The target, a response regulator receiver domain-containing protein from Paracoccus, had this sequence: MASILLLEDSPTVSDPLRSLLENDGHKVAVCQDAASAIAFIDRNETLDLALVDYWLEQGTAETVLTTLHDKRPDVRVVLITGGSRDVSVETTQWLGALDGIDGFLQKPFSRREIQAIIRQFCG

The starting binder was a nanobody: QVQLQESGGGLVQPGGSLRLSCAASGSISGYKYGGWYRQAPGKQREPVAISVTEDTAKYAEPVKGRFTISRDNAQNKVYLQMNSLKPEDTAVYYCWLLLTDTNAISWGQGTQVTVSS

The two are predicted to dock like this:
């Protein structure tokens, strides 16, 4: 069982992903914006993995990534991004290779890809 | 579990060339993307180059036209050809791969490049 933060502002993505993770026995906190994610991180509760959508409707998740890196270096971080529709693949890959990111997942992704990430980082 | 090891670093005179190689220590089914970062003494780590496909790459502005990234998908390697080296290129160079099986980023141990008279 892992404690997971999911930062995703689209219910079309977050609802099925939450259900998949909860059905696998994980605890999931879903945040729809950067401010609520930072508030959750500041509560300093048990947290194993953050799944962070980089491109939000109101900007990016950069401050959330910085906050995780600075305040919760114990938390593994996997960056999620929309493919060619939201941002170019090259740009997203460039950003995803920055220090403090443990993995990278490009939409659309499969159940198997999510389960592999959980095995890799929450073990 | 997958370890990356860089090779090809060393001491070179200004204007010289080096070729860095990055290899995985074990069996991987492949990688989606690979790249290079560098860190000079007293500075933050900075991106150098990323290979998106065998034919498509991006470069940081200070190295454009001088550095070339390439990949060997059959051997799961990534390379960095560094030409016209300058003293400001002196840094530890790290490779990374985004592994296909796990979507995890694997980092190398680093190789020193020193450009000095």
């Amino acid at each position: 069982m892992a404690s997971i933060l999911l930062l995703e502002d689209s219910p079309t993505v977050s609802d099925p992903l939450r259900s998949l993770l909860e059905n696998d026995g994980h605890k999931v906190a879903v945040c729809q914006d950067a401010a609520s994610a930072i508030a959750f991180i500041d509560r300093n509760e048990t947290l194993d993995l953050a799944l962070v959508d980089y491109w939000l409707e109101q900007g990016t998740a950069e401050t959330v990534l910085t906050t995780l890196h600075d305040k919760r270096p114990d938390v593994r971080v996997v960056l999620i991004t929309g493919g060619s529709r939201d941002v170019s693949v090259e740009t997203t890959q460039w950003l995803g290779a920055l220090d403090g990111i443990d993995g990278f997942l490009q939409k659309p992704f499969s159940r198997r890809e999510i389960q592999a990430i959980i095995r890799q980082f929450c073990g | 579990q997958v370890q990356l090891q860089e090779s090809g670093g060393g001491l070179v005179q200004p204007g010289g060339s080096l070729r860095l190689s990055c290899a995985a220590s074990g069996s991987i089914s492949g990688y989606k993307y690979g790249g290079w970062y560098r860190q000079a003494p007293g500075k933050q780590r900075e991106p150098v180059a990323i290979s998106v496909t065998e034919d498509t790459a991006k470069y940081a502005e200070p190295v454009k036209g001088r550095f070339t990234i390439s990949r060997d998908n059959a051997q799961n390697k990534v390379y960095l050809q560094m030409n016209s080296l300058k003293p400001e290129d002196t840094a530890v160079y790290y490779c990374w791969l985004l592994l296909t099986d796990t979507n995890a980023i694997s980092w190398g141990q680093g190789t020193q490049v020193t450009v000095s008279s």

The site spanned a target helix carrying W94 and L95, a strand around F104, the loop between them, and a second helix carrying E113, I117 and Q120. The nanobody's CDR3 ran along that strand, with backbone hydrogen bonds to target D102 and F104. Numbering is sequential along each chain and follows no antibody scheme. All structures and outcomes here came from a structural model, so they are plausible predictions that no experiment has checked.

The first variant changed Y to W at position 33, K to L at 58, Y to E at 59 and T to S at 102. Binder Y33 had rested on target V89, Y59 and T102 had only grazed the target, and K58 had no lasting contact. The variant scored above the start and became the current lead. W33 lay against target W94, F104 and Q106, and S102 against target Q120. The larger ring probably suited that aromatic patch, though the four substitutions shared the credit.

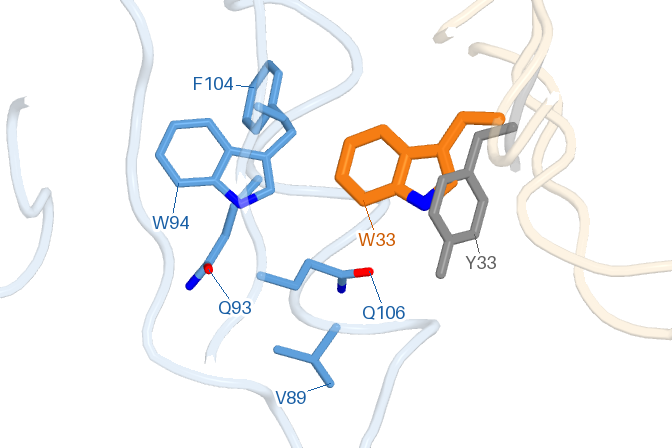
Y to W at position 33 near target W94, F104 and Q106, with the old side chain gray, the new one orange and the target blue. In every panel, a dashed line is a polar contact in that particular model; the text counts only contacts that most of the models share.

Next came I to L at position 50, S to K at 102, N to T at 103 and I to T at 105. Binder I50 had touched target T91 and L95, and the others lined the strand and second helix. This ranked far lower, and the model could not place the binder reliably. Polar threonine may have been a poor replacement for I105, which nestled against target L98, I101 and F104.

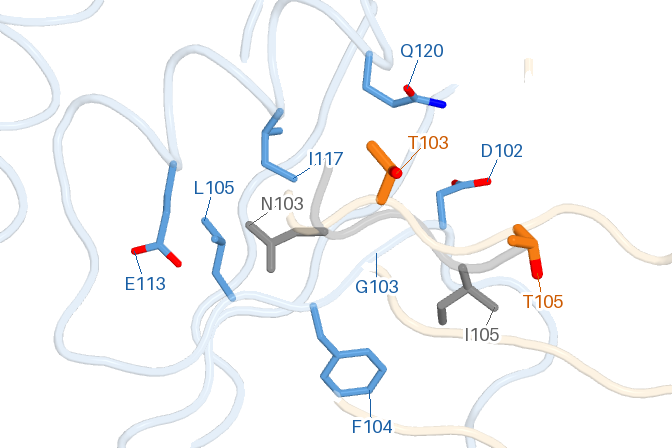
I to T at position 105 and N to T at 103, overlaid on the lead's pose near target D102, F104 and I117.

Another variant paired W to F at position 33, on the aromatic patch, with N to L at 103, beside target L105 and I117. The pair was predicted to be harmless, about level with the current lead, which stayed. F33 kept only target F104, L103 met target E113 and I117, and binder K32 lost its salt bridge to E113. Gains and losses may have cancelled.

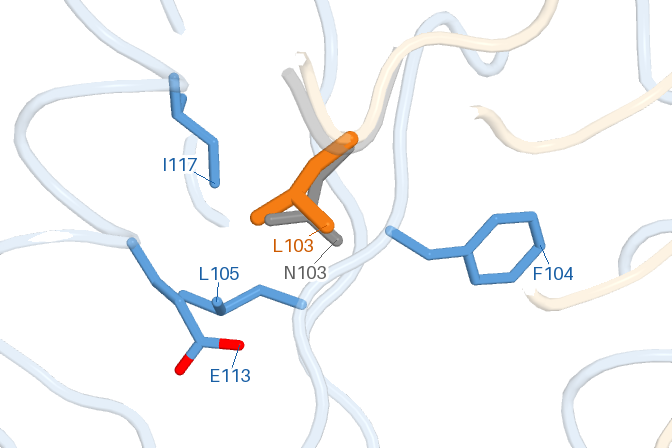
N to L at position 103, with target F104, E113 and I117.

Then came I to Y at position 50, V to Y at 52, T to V at 56 and A to N at 104. The first three had faced the helical surface around target V87 and T91, and binder A104 had touched target Q120 and F121. The variant was far inferior by the score and had no dependable pose. Two tyrosines may have crowded the helix.

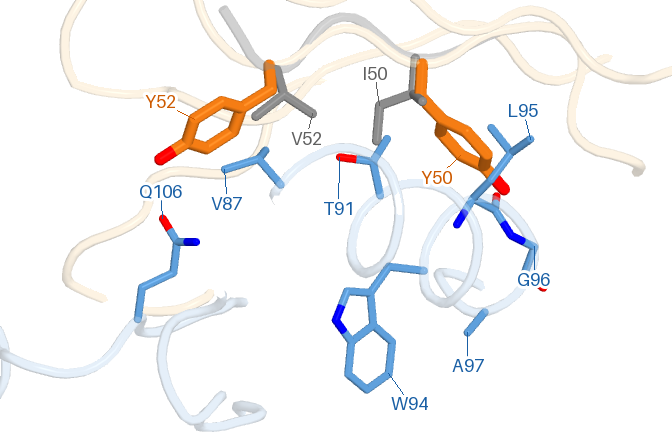
V to Y at position 52 and I to Y at 50, overlaid on the lead's pose near target V87, T91 and L95.

V to L at position 52, against target V87, was combined with L to W at 98, against target F104. The combination scored below the current lead. Its placement was uncertain, leaving no contacts to explain why.

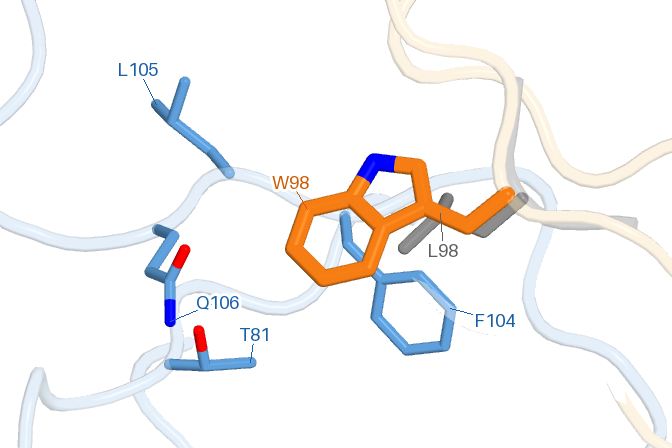
L to W at position 98, with target T81, F104 and Q106.

L to W at position 98 was then made alone, again replacing the leucine on target F104. It was predicted to be harmful. W98 touched target F104 and Q106, so reaching more of the target did not suffice in this setting.

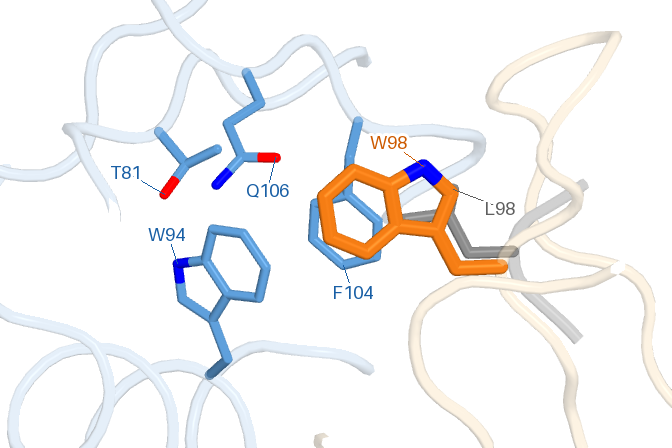
L to W at position 98, with target W94, F104 and Q106.

The following variant changed L to I at position 98 and N to T at 103, both of which had met target F104, the latter through its backbone. It ranked much lower, without a settled pose. Both new side chains branch close to the backbone, which may have disturbed CDR3's fit.

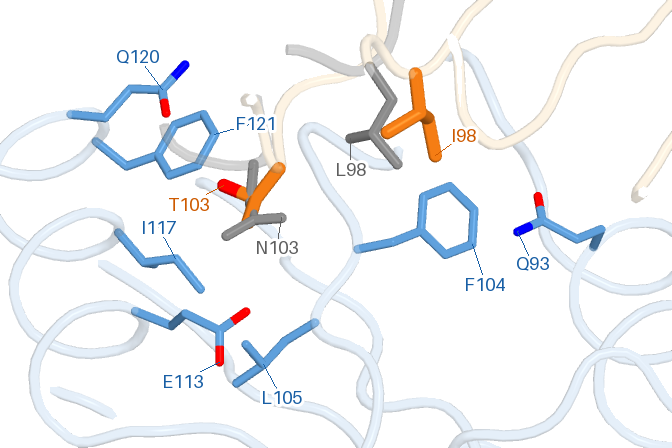
N to T at position 103 and L to I at 98, with target F104, L105 and I117.

V to L at position 52, on target V87, was next joined by N to L at 103, on target L105 and I117. This pairing was predicted to be helpful and became the current lead. L52 extended to target T91, while L103 kept the backbone hydrogen bond and lay against target E113 and I117. Both leucines plausibly buried more nonpolar surface, but neither was tested alone.

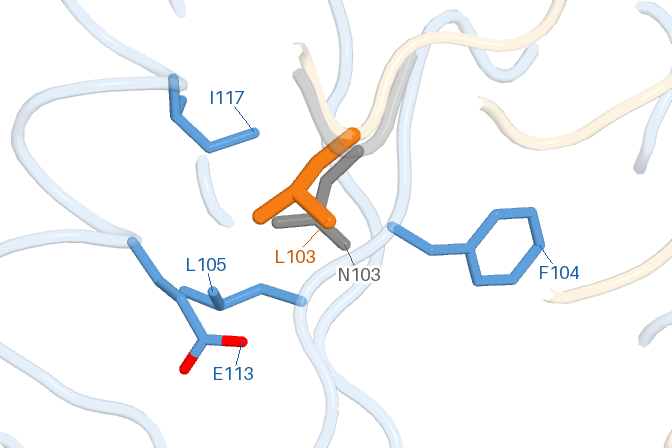
N to L at position 103, beside target F104, E113 and I117.

From there, a variant took W to Y at position 33, L to V at 52, S to T at 102 and L to G at 103. The old residues had covered the target's aromatic patch and both helices. It scored far below the current lead, with no trustworthy pose. Shrinking three hydrophobic side chains probably removed too much packing.

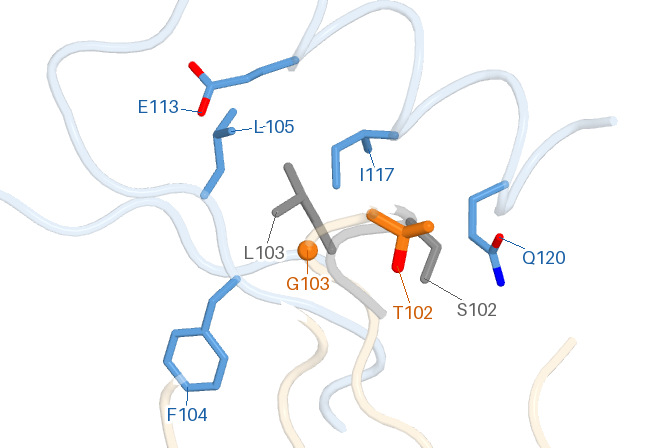
L to G at position 103 and S to T at 102, with target E113, I117 and Q120.

L to W at position 98 was tried alone on this lead, where the leucine still touched target F104. The result was greatly inferior by the score. The model found no convincing placement, perhaps because the ring lacked room.

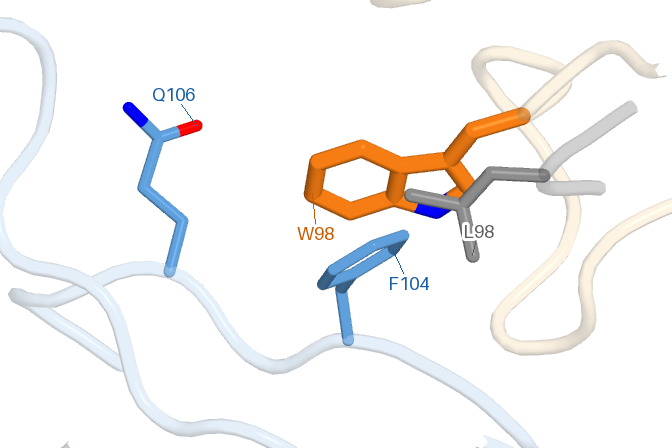
L to W at position 98, with target F104 and Q106.

Next were W to Y at position 33, on target W94 and F104, and L to N at 103, on target E113 and I117. Together they were predicted to be very harmful, and the pose became uncertain. Making two packing residues more polar was a likely cause.

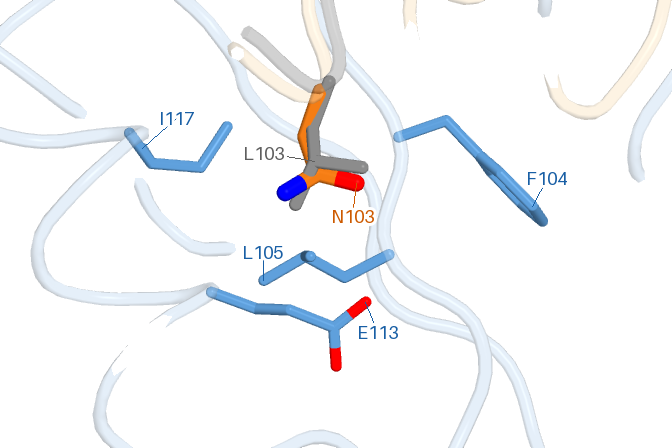
L to N at position 103, with target F104, E113 and I117.

I to T at position 50, against target T91 and L95, was then paired with L to W at 98, against target F104. The variant ranked higher and became the current lead. T50 only brushed the helix, W98 met target F104 and Q106, and binder W33 and L58 gained target V87 and T92, respectively. Since W98 alone had hurt the same lead, the smaller threonine made the difference, perhaps by letting the binder settle around the tryptophan.

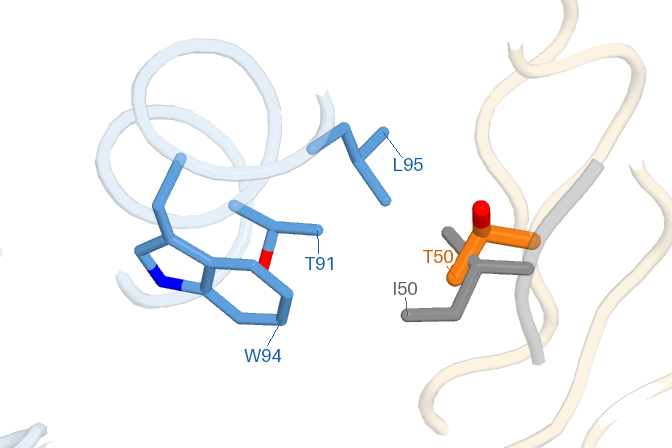
I to T at position 50, with target T91, W94 and L95.

The next variant changed W to L at position 96, on target L98, and W to G at 98, on target F104 and Q106. It scored far lower and could not be positioned with confidence. Removing both rings probably hollowed out the interface.

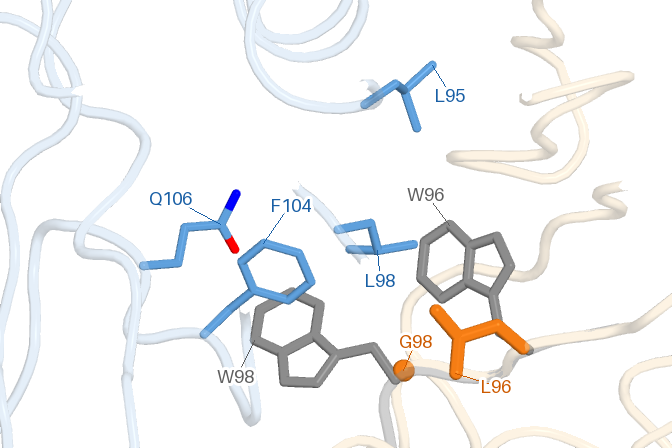
W to G at position 98 and W to L at 96, overlaid on the lead's pose near target L98, F104 and Q106.

Four reversions followed: T to I at position 50, W to L at 98, S to T at 102 and L to N at 103. These residues had spanned the site from target T91 through F104 to Q120. The set was predicted to be strongly harmful. Binder K32 regained its salt bridge, but L98 lacked the reach to target Q106, N103 no longer packed against target E113, and several neighbouring contacts vanished. The lost packing seemed to outweigh the charge pair.

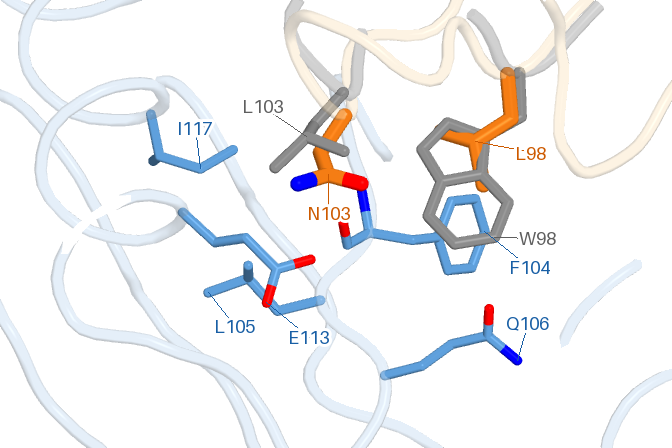
L to N at position 103 and W to L at 98, with target F104, Q106, E113 and I117.

W to F at position 33 was tested alone, replacing a ring that touched target T81, V87, W94 and F104. It ranked far below the current lead. F33 kept only target V87 and W94, suggesting that a single ring could not span this patch.

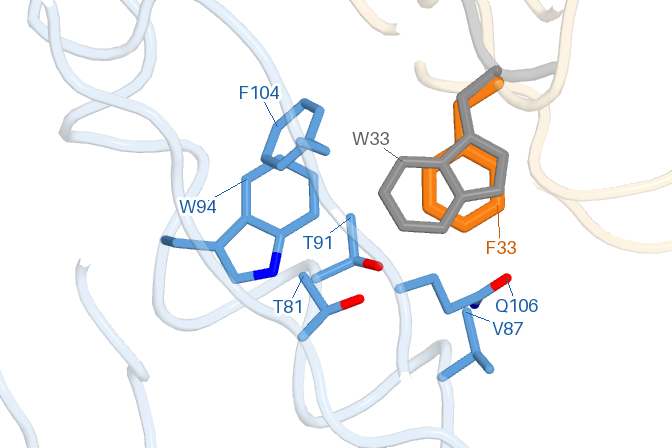
W to F at position 33, with target T81, V87, W94 and F104.

K to H at position 32, which had skimmed target Q106, came with L to V at 52, which had covered target V87, S88 and T91. This variant was inferior by the score. H32 made no lasting contact and V52 retained only target V87, so shorter reach was a likely cost.

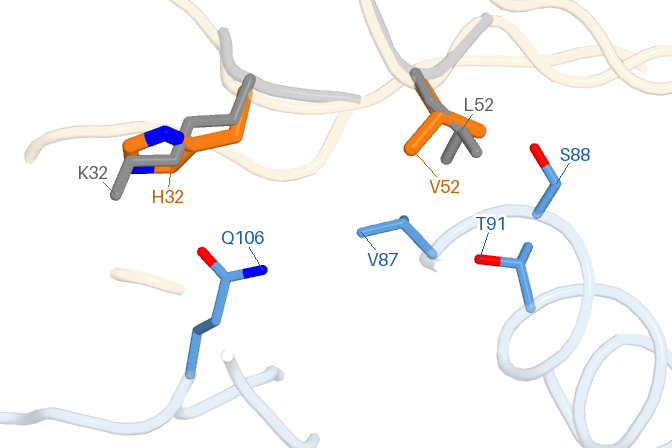
L to V at position 52 and K to H at 32, with target V87, S88, T91 and Q106.

S to G at position 102 removed a side chain that had leaned on target Q120. The substitution scored far below the current lead. That contact disappeared, and binder L103 shifted from target E113 to A116. Glycine may also have loosened the loop.

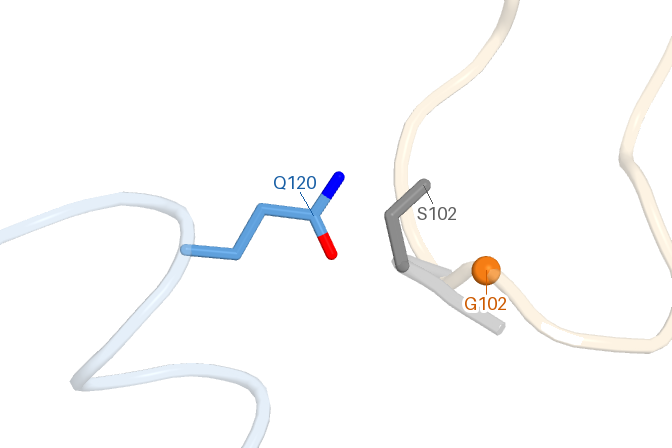
S to G at position 102, with target Q120.

S to Y at position 102 and A to Y at 104 replaced small residues touching target Q120 and, for the alanine, F121. The pair ranked much lower. Y102 hardly reached Q120, and Y104 met only the alanine's partners, so the bulk apparently bought nothing.

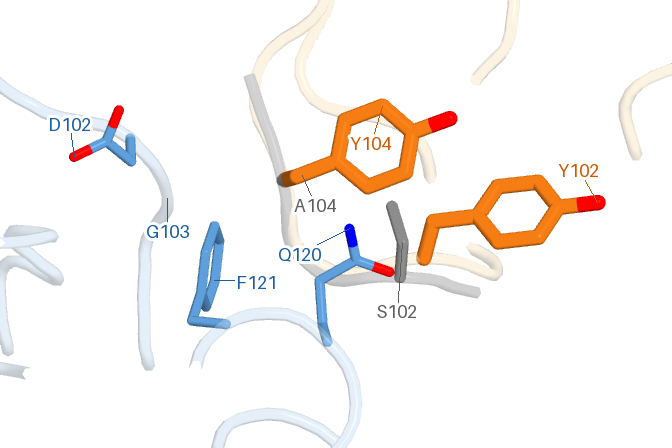
A to Y at position 104 and S to Y at 102, with target Q120 and F121.

S to T at position 102 was also made alone, again opposite target Q120. It was superior by the score and became the current lead. T102 had the same partner, so the contacts did not explain the gain, though its methyl group may have steadied the loop.

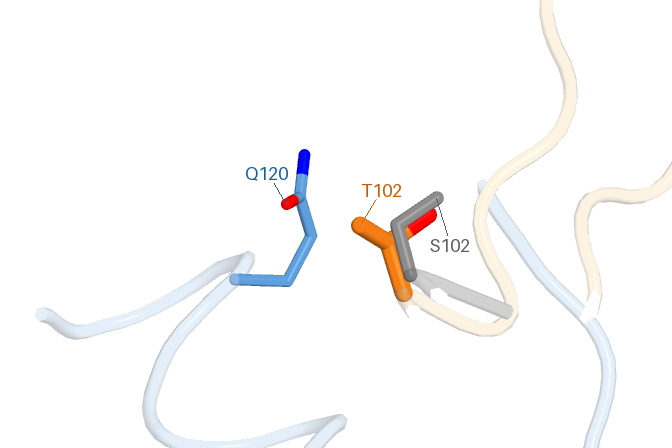
S to T at position 102, with target Q120.

That variant was the best overall, ranking far above the start with a confidently predicted interface: QVQLQESGGGLVQPGGSLRLSCAASGSISGYKWGGWYRQAPGKQREPVATSLTEDTALEAEPVKGRFTISRDNAQNKVYLQMNSLKPEDTAVYYCWLWLTDTLAISWGQGTQVTVSS

It carried W33, T50, L52, L58, E59, W98 and L103, with position 102 back at its original threonine.

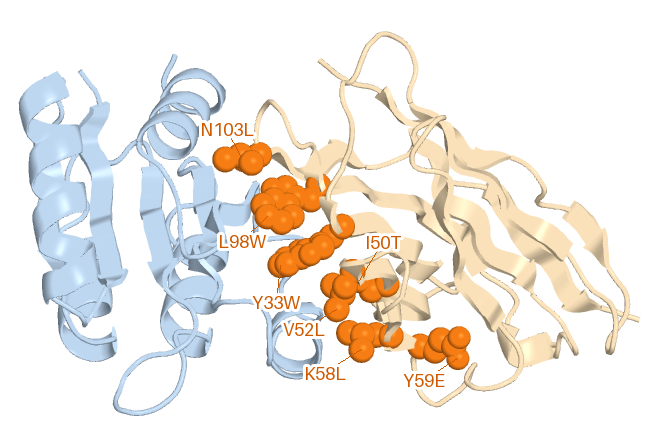
The final complex, with the target pale blue, the binder pale orange and side chains that differ from the start as orange spheres.

The predictions favored a largely hydrophobic binder face, aligned by backbone hydrogen bonds from binder L103 and I105 to target F104 and D102. Tryptophan at binder position 33 covered the patch around target W94 and F104, while tryptophan at 98 was favored only alongside the small T50. Leucines at 52 and 103 suited the helices at target V87 and I117, and the small T102 and A104 suited target Q120. Binder Y37, W96, I105 and W107 surrounded target L98, and binder K32 and R45 paired with target E113 and D99, although these were never probed individually.

The predictions disfavored a smaller ring at binder position 33, glycine at 102, and tryptophan at 98 with isoleucine still at 50. On the weaker evidence of combined substitutions, they also disfavored tyrosines at 50, 52, 102 and 104, threonine at 103 or 105, and loss of the tryptophans at 96 and 98.